Scientist: The target is Protein ApaG from Oceanospirillales, possibly just one domain of it: MTDTCPHPVKIDVVTEYLPHESEPNESEFVFRYTITITNESNQTIKLLSRHWIITDGENQVEHIQGDGVVGQQPSIAPGTSYTYSSGCILPTPVGSMYGSYQMQAKDGQLFNAPITPFTLAVPNIVH

The starting binder is this nanobody: QVQLQESGGGLVQAGSSLRLACAATGSIRRFLIMGWYRQAPGKQRGMVAIIYLGGTPYYADSVKGRFTISRDNAKNTVYLQMNSLKPEDTATYYCHAENPVRIGLSSTDDDYWGQGTQVTVSS

Co-folded model of the target and the binder:
Amino acid sequence: MTDTCPHPVKIDVVTEYLPHESEPNESEFVFRYTITITNESNQTIKLLSRHWIITDGENQVEHIQGDGVVGQQPSIAPGTSYTYSSGCILPTPVGSMYGSYQMQAKDGQLFNAPITPFTLAVPNIVH
Amino acid sequence: QVQLQESGGGLVQAGSSLRLACAATGSIRRFLIMGWYRQAPGKQRGMVAIIYLGGTPYYADSVKGRFTISRDNAKNTVYLQMNSLKPEDTATYYCHAENPVRIGLSSTDDDYWGQGTQVTVSS
Repeated sequence: MTDTCPHPVKIDVVTEYLPHESEPNESEFVFRYTITITNESNQTIKLLSRHWIITDGENQVEHIQGDGVVGQQPSIAPGTSYTYSSGCILPTPVGSMYGSYQMQAKDGQLFNAPITPFTLAVPNIVH
Repeated sequence: QVQLQESGGGLVQAGSSLRLACAATGSIRRFLIMGWYRQAPGKQRGMVAIIYLGGTPYYADSVKGRFTISRDNAKNTVYLQMNSLKPEDTATYYCHAENPVRIGLSSTDDDYWGQGTQVTVSS
């Protein structure tokens, strides 16, 4: 919980490169990301939509905006979490993602929960 | 349009096994991720297992070691083998399929759900 956020939401991201799904010779690098959204406020919040900004290693950028996550708009009770997994296909062995979720508090107030940038990378890439 | 059809649910005793199947039909047949989610009364729908196109699986901790997900890409079908079933596995099981973002194509994050199949595990 931070003093500067009226709707404290903690977002934790775990990523994993999936070598058996990837085709590096065809410039296909597949990553799983697993998101855990923790409601640290005292109100139930509902996830309405997501906005992702995804950048590959050649600075190509993709914006994705859509309702829910994995086809769901979960309601997250105070002190509880919601976890989901999905994936991203990059044409480069390194890239990044960031964005936000649009949330709705119990009183109907809309707010954004920011997702700080995280890296998608093939392990052991040394420059 | 895409349809996901689940089968294989039922009522069984604790310790029994069940095998669920979900066949995808329609205009989109190649999904990067297919999987199973479940929802018990009063709870949110949660991931049980997912499997990527090349066969890489991922499991919820609560089912790891008991459940096995597999897919047959020629039949566009995903399976969930559920062993050592417990009463807490009782839920409606839903098939899910998605194509996540691919940079460089005009991508949409499309996903689809089946209608669900009931699994009830009695003690």

Both are numbered sequentially, without an antibody numbering scheme. How does the binder sit?

Colleague: All structures and binding outcomes here come from a structure prediction model, not from measurement. The binder's CDR2 loop gathers around target E21, L18 and R32. CDR3 pairs its backbone with target I89 and rests on a hydrophobic patch around target I54, I64 and L90. CDR1 adds contacts with target S86 and I89, while the framework meets target Q72 and P74.

Scientist: The best design so far is our template. The first round makes L32->V and T56->N. Binder L32 lies against target I89, and T56 hydrogen-bonds to target E21.

Colleague: The pair is predicted to be deleterious. V32 hardly reaches I89. N56 gains a hydrogen bond to target R32 but holds E21 with only its backbone bond. Either weakened contact could be responsible.

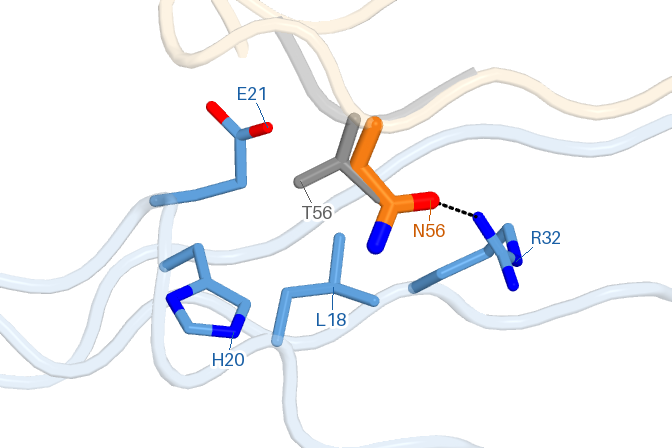
T56->N near target L18, E21 and R32, with the old side chain gray, the new one orange and target residues blue. Dashes in these pictures mark polar contacts in a single prediction; the text counts only contacts that most of the models share.

Scientist: What about I28->T with Y52->F? Binder I28 has no stable contact, while Y52 touches target L18, E21 and R32 and hydrogen-bonds to the S86 backbone.

Colleague: These are predicted to boost binding, and they become the template. T28 still makes no lasting contact. F52 gives up the hydrogen bond but adds target V30, suggesting that this largely nonpolar site suits a ring without a hydroxyl.

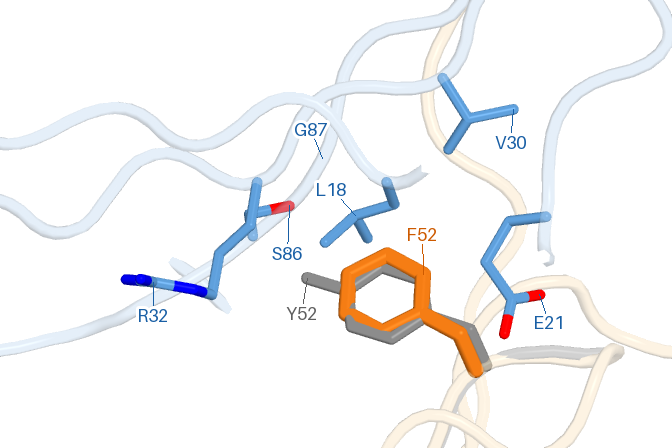
Y52->F among target L18, E21, V30, R32 and S86.

Scientist: Next come F52->L, replacing that ring, and D111->N, where the aspartate grazes target V70 and G71.

Colleague: Together they are predicted to diminish binding sharply. N111 settles against V70, but L52 retains only target L18, and binder L53 and G55 lose their backbone bonds to target E21. The ring probably braces CDR2.

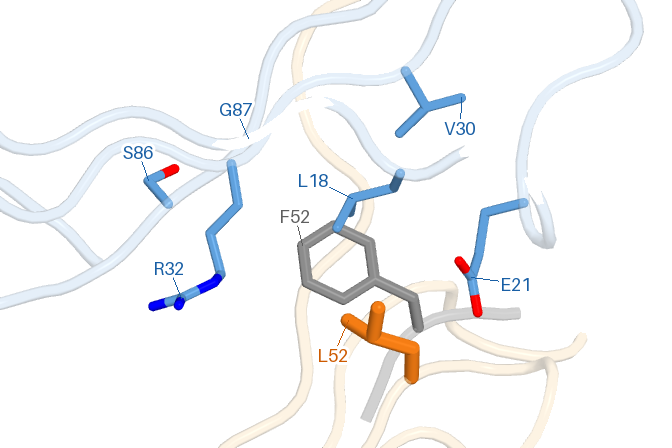
F52->L beside target L18, E21, V30 and R32.

Scientist: And I33->T with D109->M? Binder I33 rests on target S86, and D109 forms a salt bridge with target R50.

Colleague: That is predicted to be very harmful. T33 loses the contact, and M109 turns to target I64. Leaving R50 without this polar partner may be costly, as may shrinking position 33.

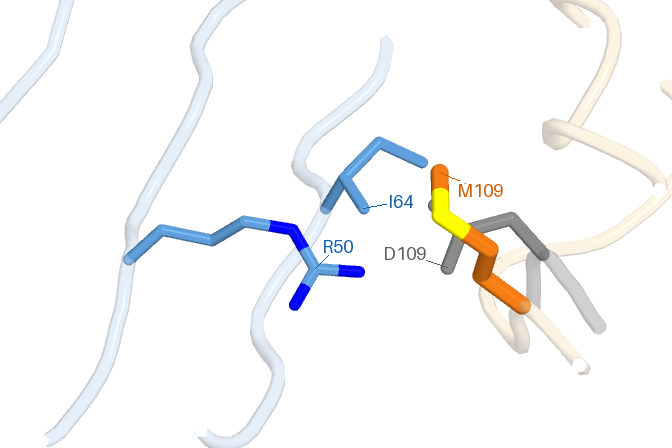
D109->M with target R50 and I64.

Scientist: Consider P100->Y and L105->F. The proline sits against target G87, and the leucine skims target E62.

Colleague: The combination is predicted to be deleterious. Y100 moves to target I89, while F105 remains peripheral. Proline's rigidity may help shape CDR3, but the contacts don't settle it.

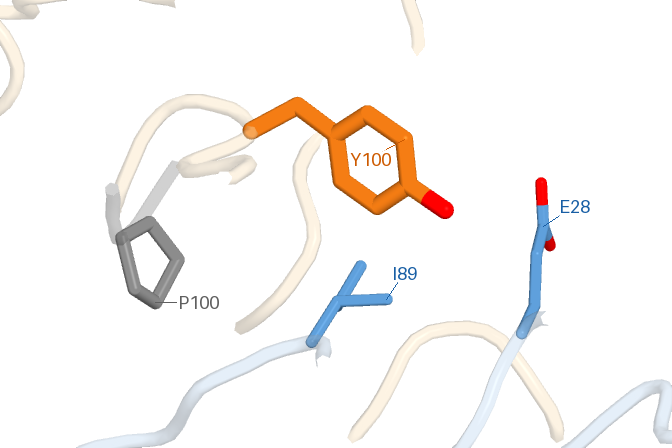
P100->Y near target E28 and I89, with the old binder laid onto the new pose.

Scientist: How do I33->Y and Y58->W fare? Binder I33 meets target S86, and Y58 lies across target R32 and S85.

Colleague: They are predicted to be strongly deleterious. W58 keeps those neighbors and Y33 hydrogen-bonds to S86, but binder E98 loses its own bond to S86 and H96 leaves target V70. The added bulk may crowd the interface.

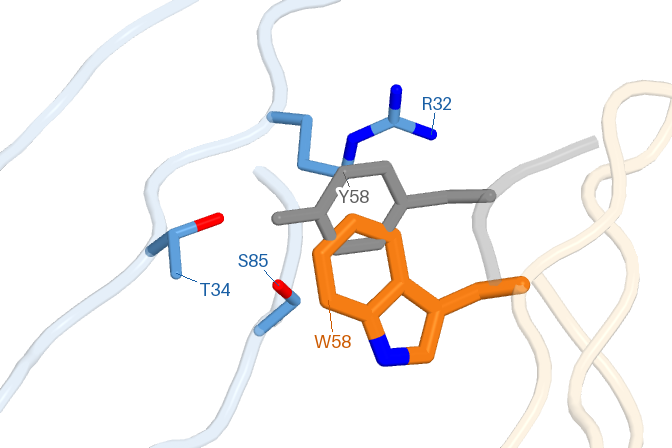
Y58->W beside target R32, T34 and S85.

Scientist: What of Y58->M, at that same contact, with D111->S, on the fringe of target V70 and G71?

Colleague: This round is predicted to be neutral, so the template stays. Both residues keep their predecessors' contacts. Apparently a long nonpolar chain can replace the ring at 58.

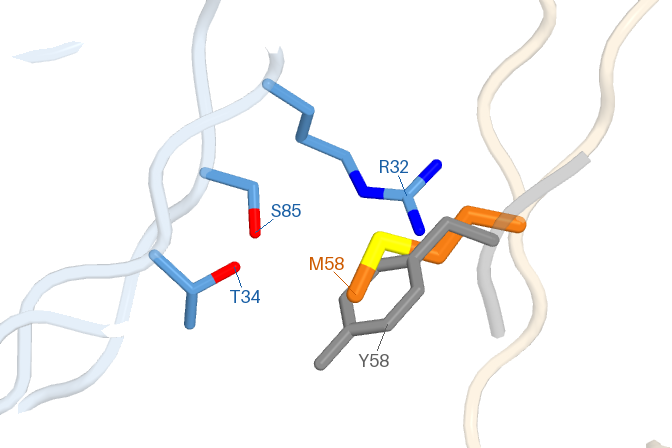
Y58->M against target R32, T34 and S85.

Scientist: Now G54->K and V101->I. Binder G54 bonds to target E21 through its backbone, and V101 touches target I64.

Colleague: Both are carried forward, since the pair is predicted to be beneficial. K54 keeps the backbone bond and adds a salt bridge to target E23. I101 reaches target I54 as well and restores a backbone bond with target I89. Charge matching and fuller hydrophobic packing could each contribute.

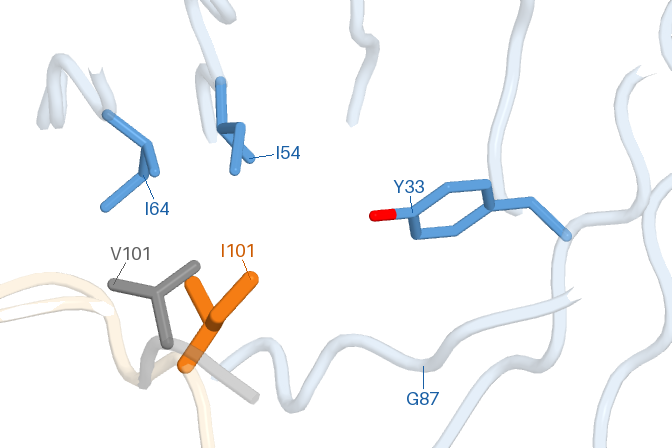
V101->I among target Y33, I54, I64 and G87.

Scientist: Then I50->V and Y58->E? Binder I50 brushes target S85, while Y58 now touches target L18 and R32 and hydrogen-bonds to E16.

Colleague: These are predicted to diminish binding. V50 falls out of contact. E58 gains a salt bridge to R32 and a hydrogen bond to S85, but loses E16 and L18. An exposed charge pair may not repay the lost packing.

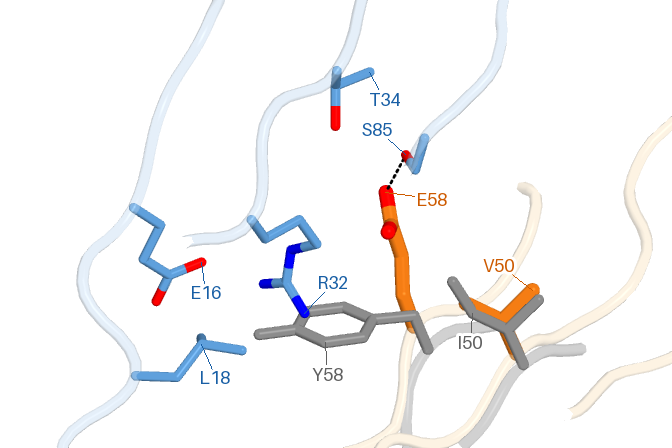
Y58->E and I50->V near target E16, L18, R32 and S85.

Scientist: Take F52->R with T56->N. The ring contacts target L18, E21, V30 and R32, and the threonine bonds to E21.

Colleague: The change is predicted to be severely harmful. R52 finds a salt bridge with target E16, but abandons the ring's site and brings its positive charge near R32. N56 loses contact, and binder L53 releases E21. Repulsion and lost packing probably unsettle CDR2.

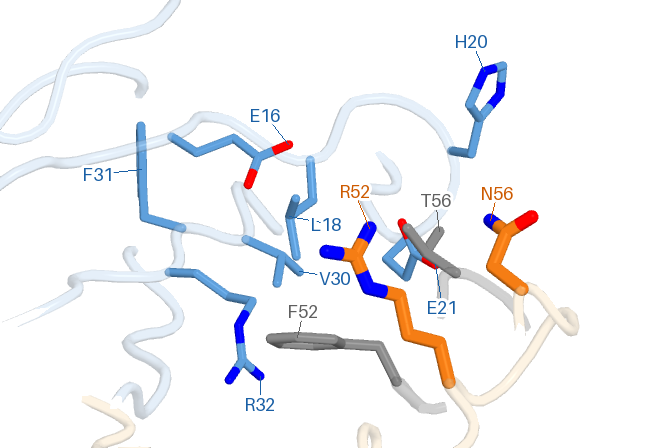
F52->R and T56->N around target E16, L18, E21, V30 and R32.

Scientist: What happens with I50->P and G55->V? Binder I50 only grazes target S85, and the G55 backbone bonds to target E21.

Colleague: They are predicted to diminish binding greatly, and the whole pose shifts. P50 has no stable contact, V55 merely skims target R32, and framework contacts with target Q72 and S75 vanish. Proline may distort its strand, or the turn may need glycine's flexibility.

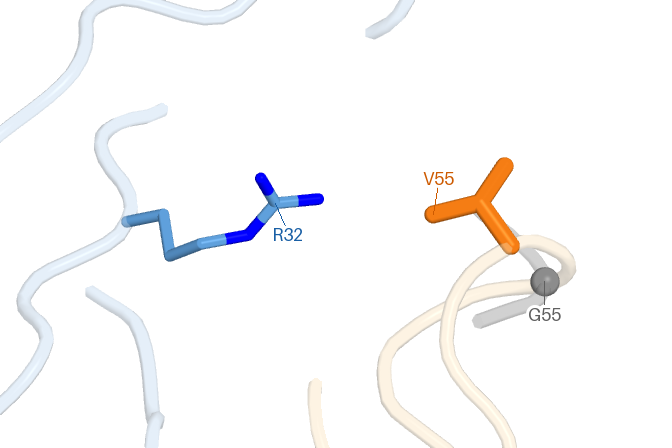
G55->V near target R32, with the old binder laid onto the new pose.

Scientist: This round combines I103->F, T108->P, D109->Q and D111->N. Binder I103 covers target I54, T55, D56, L90 and P91, and T108 has no stable contact. D109 pairs with target R50, and D111 now bonds to the target G71 backbone.

Colleague: The set is predicted to be helpful and becomes the template. F103 extends to target Q60, V61 and E62 and bonds backbone to backbone with I89. Q109 hydrogen-bonds to R50, N111 lies against target V70 and G71, and P108 stays clear. The ring's broader coverage is a plausible reason, though no substitution is isolated.

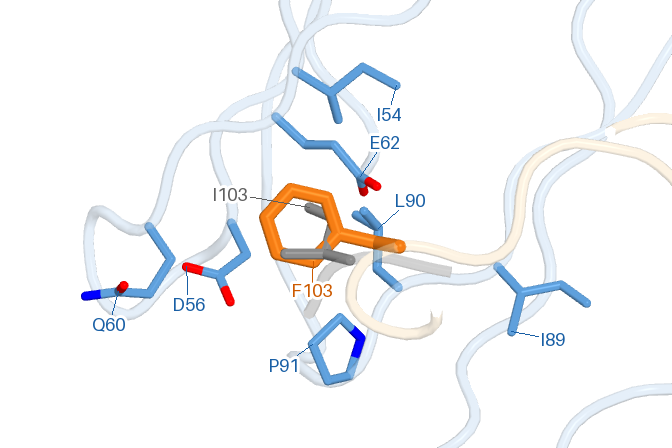
I103->F amid target I54, D56, Q60, E62, L90 and P91.

Scientist: How about Y58->D and E98->D? Binder Y58 currently rests on target R32 and T34, and E98 hydrogen-bonds to target S86.

Colleague: That pairing is predicted to be harmful. D98 keeps its bond, while D58 forms a salt bridge with R32 but loses T34. Again, charge seems a poor trade for packing at 58.

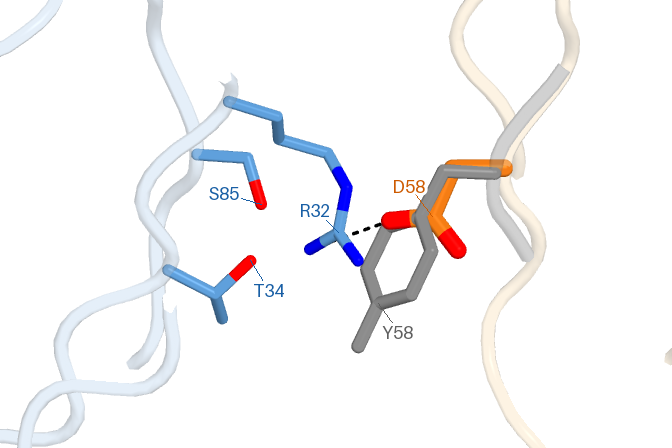
Y58->D beside target R32, T34 and S85.

Scientist: Next are I33->W, L53->V, R102->P and G104->L. Binder I33 touches target S86, and the L53 and G104 backbones bond to target E21 and E62, respectively. R102 pairs with target E28 and leans on I89.

Colleague: Collectively they are predicted to be highly deleterious. W33 adds target G87, but both backbone bonds go, P102 makes no lasting contact, and binder F103 loses its backbone bond to I89. Proline may disrupt that pairing, though the blame can't be divided.

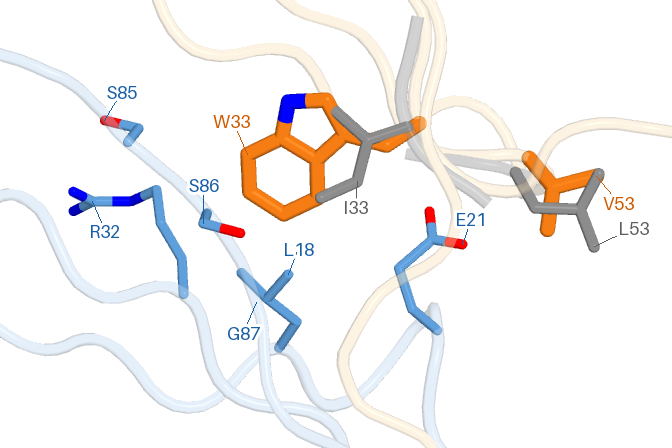
I33->W and L53->V near target L18, E21, S86 and G87.

Scientist: And R102->T with F103->R? That replaces the partner of target E28 and the ring spanning target I54, L90 and their neighbors.

Colleague: Those are predicted to diminish binding. T102 loses contact, and R103 keeps only target P91. The salt bridge is gone, and a charged side chain probably suits the hydrophobic patch poorly.

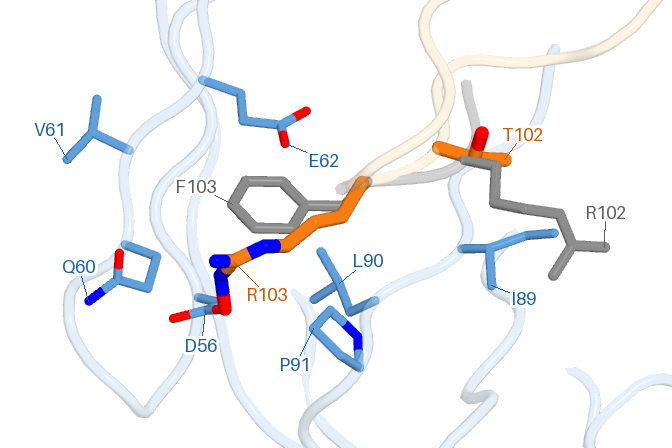
F103->R and R102->T near target D56, E62, I89, L90 and P91.

Scientist: What about I50->Y and S106->Y? Binder I50 is at the edge of target R32 and S85, and S106 has no regular partner.

Colleague: They are predicted to be harmless but no help, leaving the template unchanged. Y50 hydrogen-bonds to R32 and S85, and Y106 meets target E62. Contacts lost elsewhere, with target T34, V70 and Q72, may offset these gains.

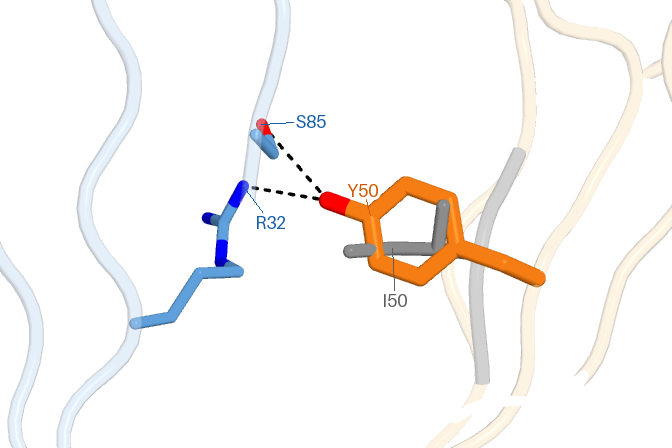
I50->Y with target R32 and S85.

Scientist: Consider F52->Y with Y58->N. Binder F52 sits among target L18, E21, V30 and R32, and Y58 covers target R32 and T34.

Colleague: This is predicted to be deleterious. Y52 regains the bond to the target S86 backbone but loses V30, and N58 loses T34. Both positions seem to value nonpolar contact over extra polar groups.

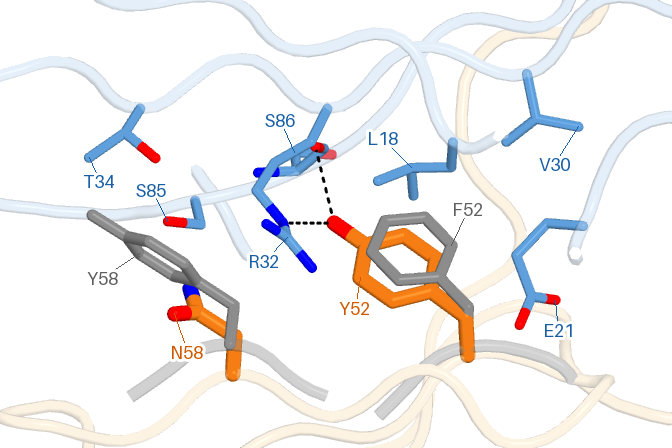
F52->Y and Y58->N among target L18, V30, R32, T34 and S86.

Scientist: And I33->A with L53->I? Binder I33 contacts target S86, and the L53 backbone bonds to target E21.

Colleague: The two are predicted to be harmful. I53 preserves the bond, while A33 no longer reaches S86, making the smaller side chain the likelier cause.

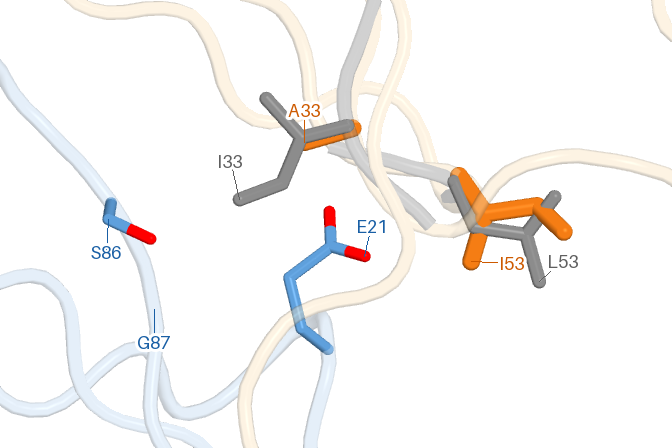
L53->I and I33->A near target E21, S86 and G87.

Scientist: Which design is best overall?

Colleague: The one carrying I28->T, Y52->F, G54->K, V101->I, I103->F, T108->P, D109->Q and D111->N. It is predicted to bind far better than the start, with a confidently modelled interface: QVQLQESGGGLVQAGSSLRLACAATGSTRRFLIMGWYRQAPGKQRGMVAIIFLKGTPYYADSVKGRFTISRDNAKNTVYLQMNSLKPEDTATYYCHAENPIRFGLSSPQDNYWGQGTQVTVSS

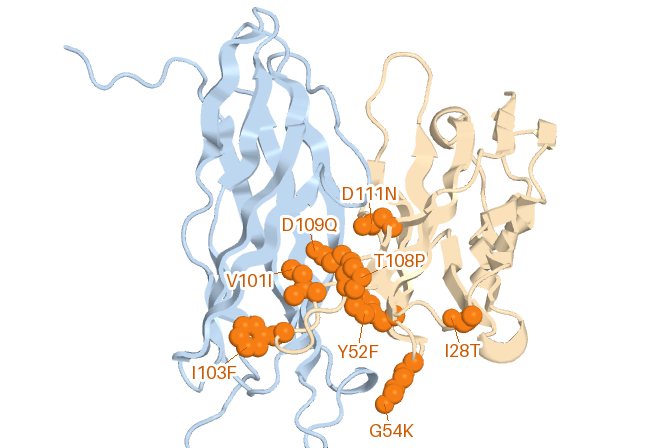
The final complex, with the target pale blue, the binder pale orange and side chains that differ from the start as orange spheres.

Scientist: So what does this target want from a binder?

Colleague: The predictions favor two anchors, although the substitutions came in groups, so individual preferences are inferred. In CDR2, binder F52 supplies a nonpolar ring for target L18 and V30. The backbone from 53 to 56 grips target E21, with glycine at 55 and threonine at 56, while K54 offers a positive charge to target E23.

In CDR3, large hydrophobic residues at 101 and 103 cover target I54, I64 and L90 and pair their backbones with target I89. Between them, binder R102 meets target E28. Around these anchors, the predictions favor leucine at binder position 32, isoleucine at 33, proline at 100, tyrosine or methionine at 58, and a polar partner for target R50 at 109.

They disfavor positive charge at 52 or 103, acidic or short polar residues at 58, resizing 33, and proline at 50 or 102. Above all, they argue against giving up close packing or backbone pairing to gain a new salt bridge or hydrogen bond.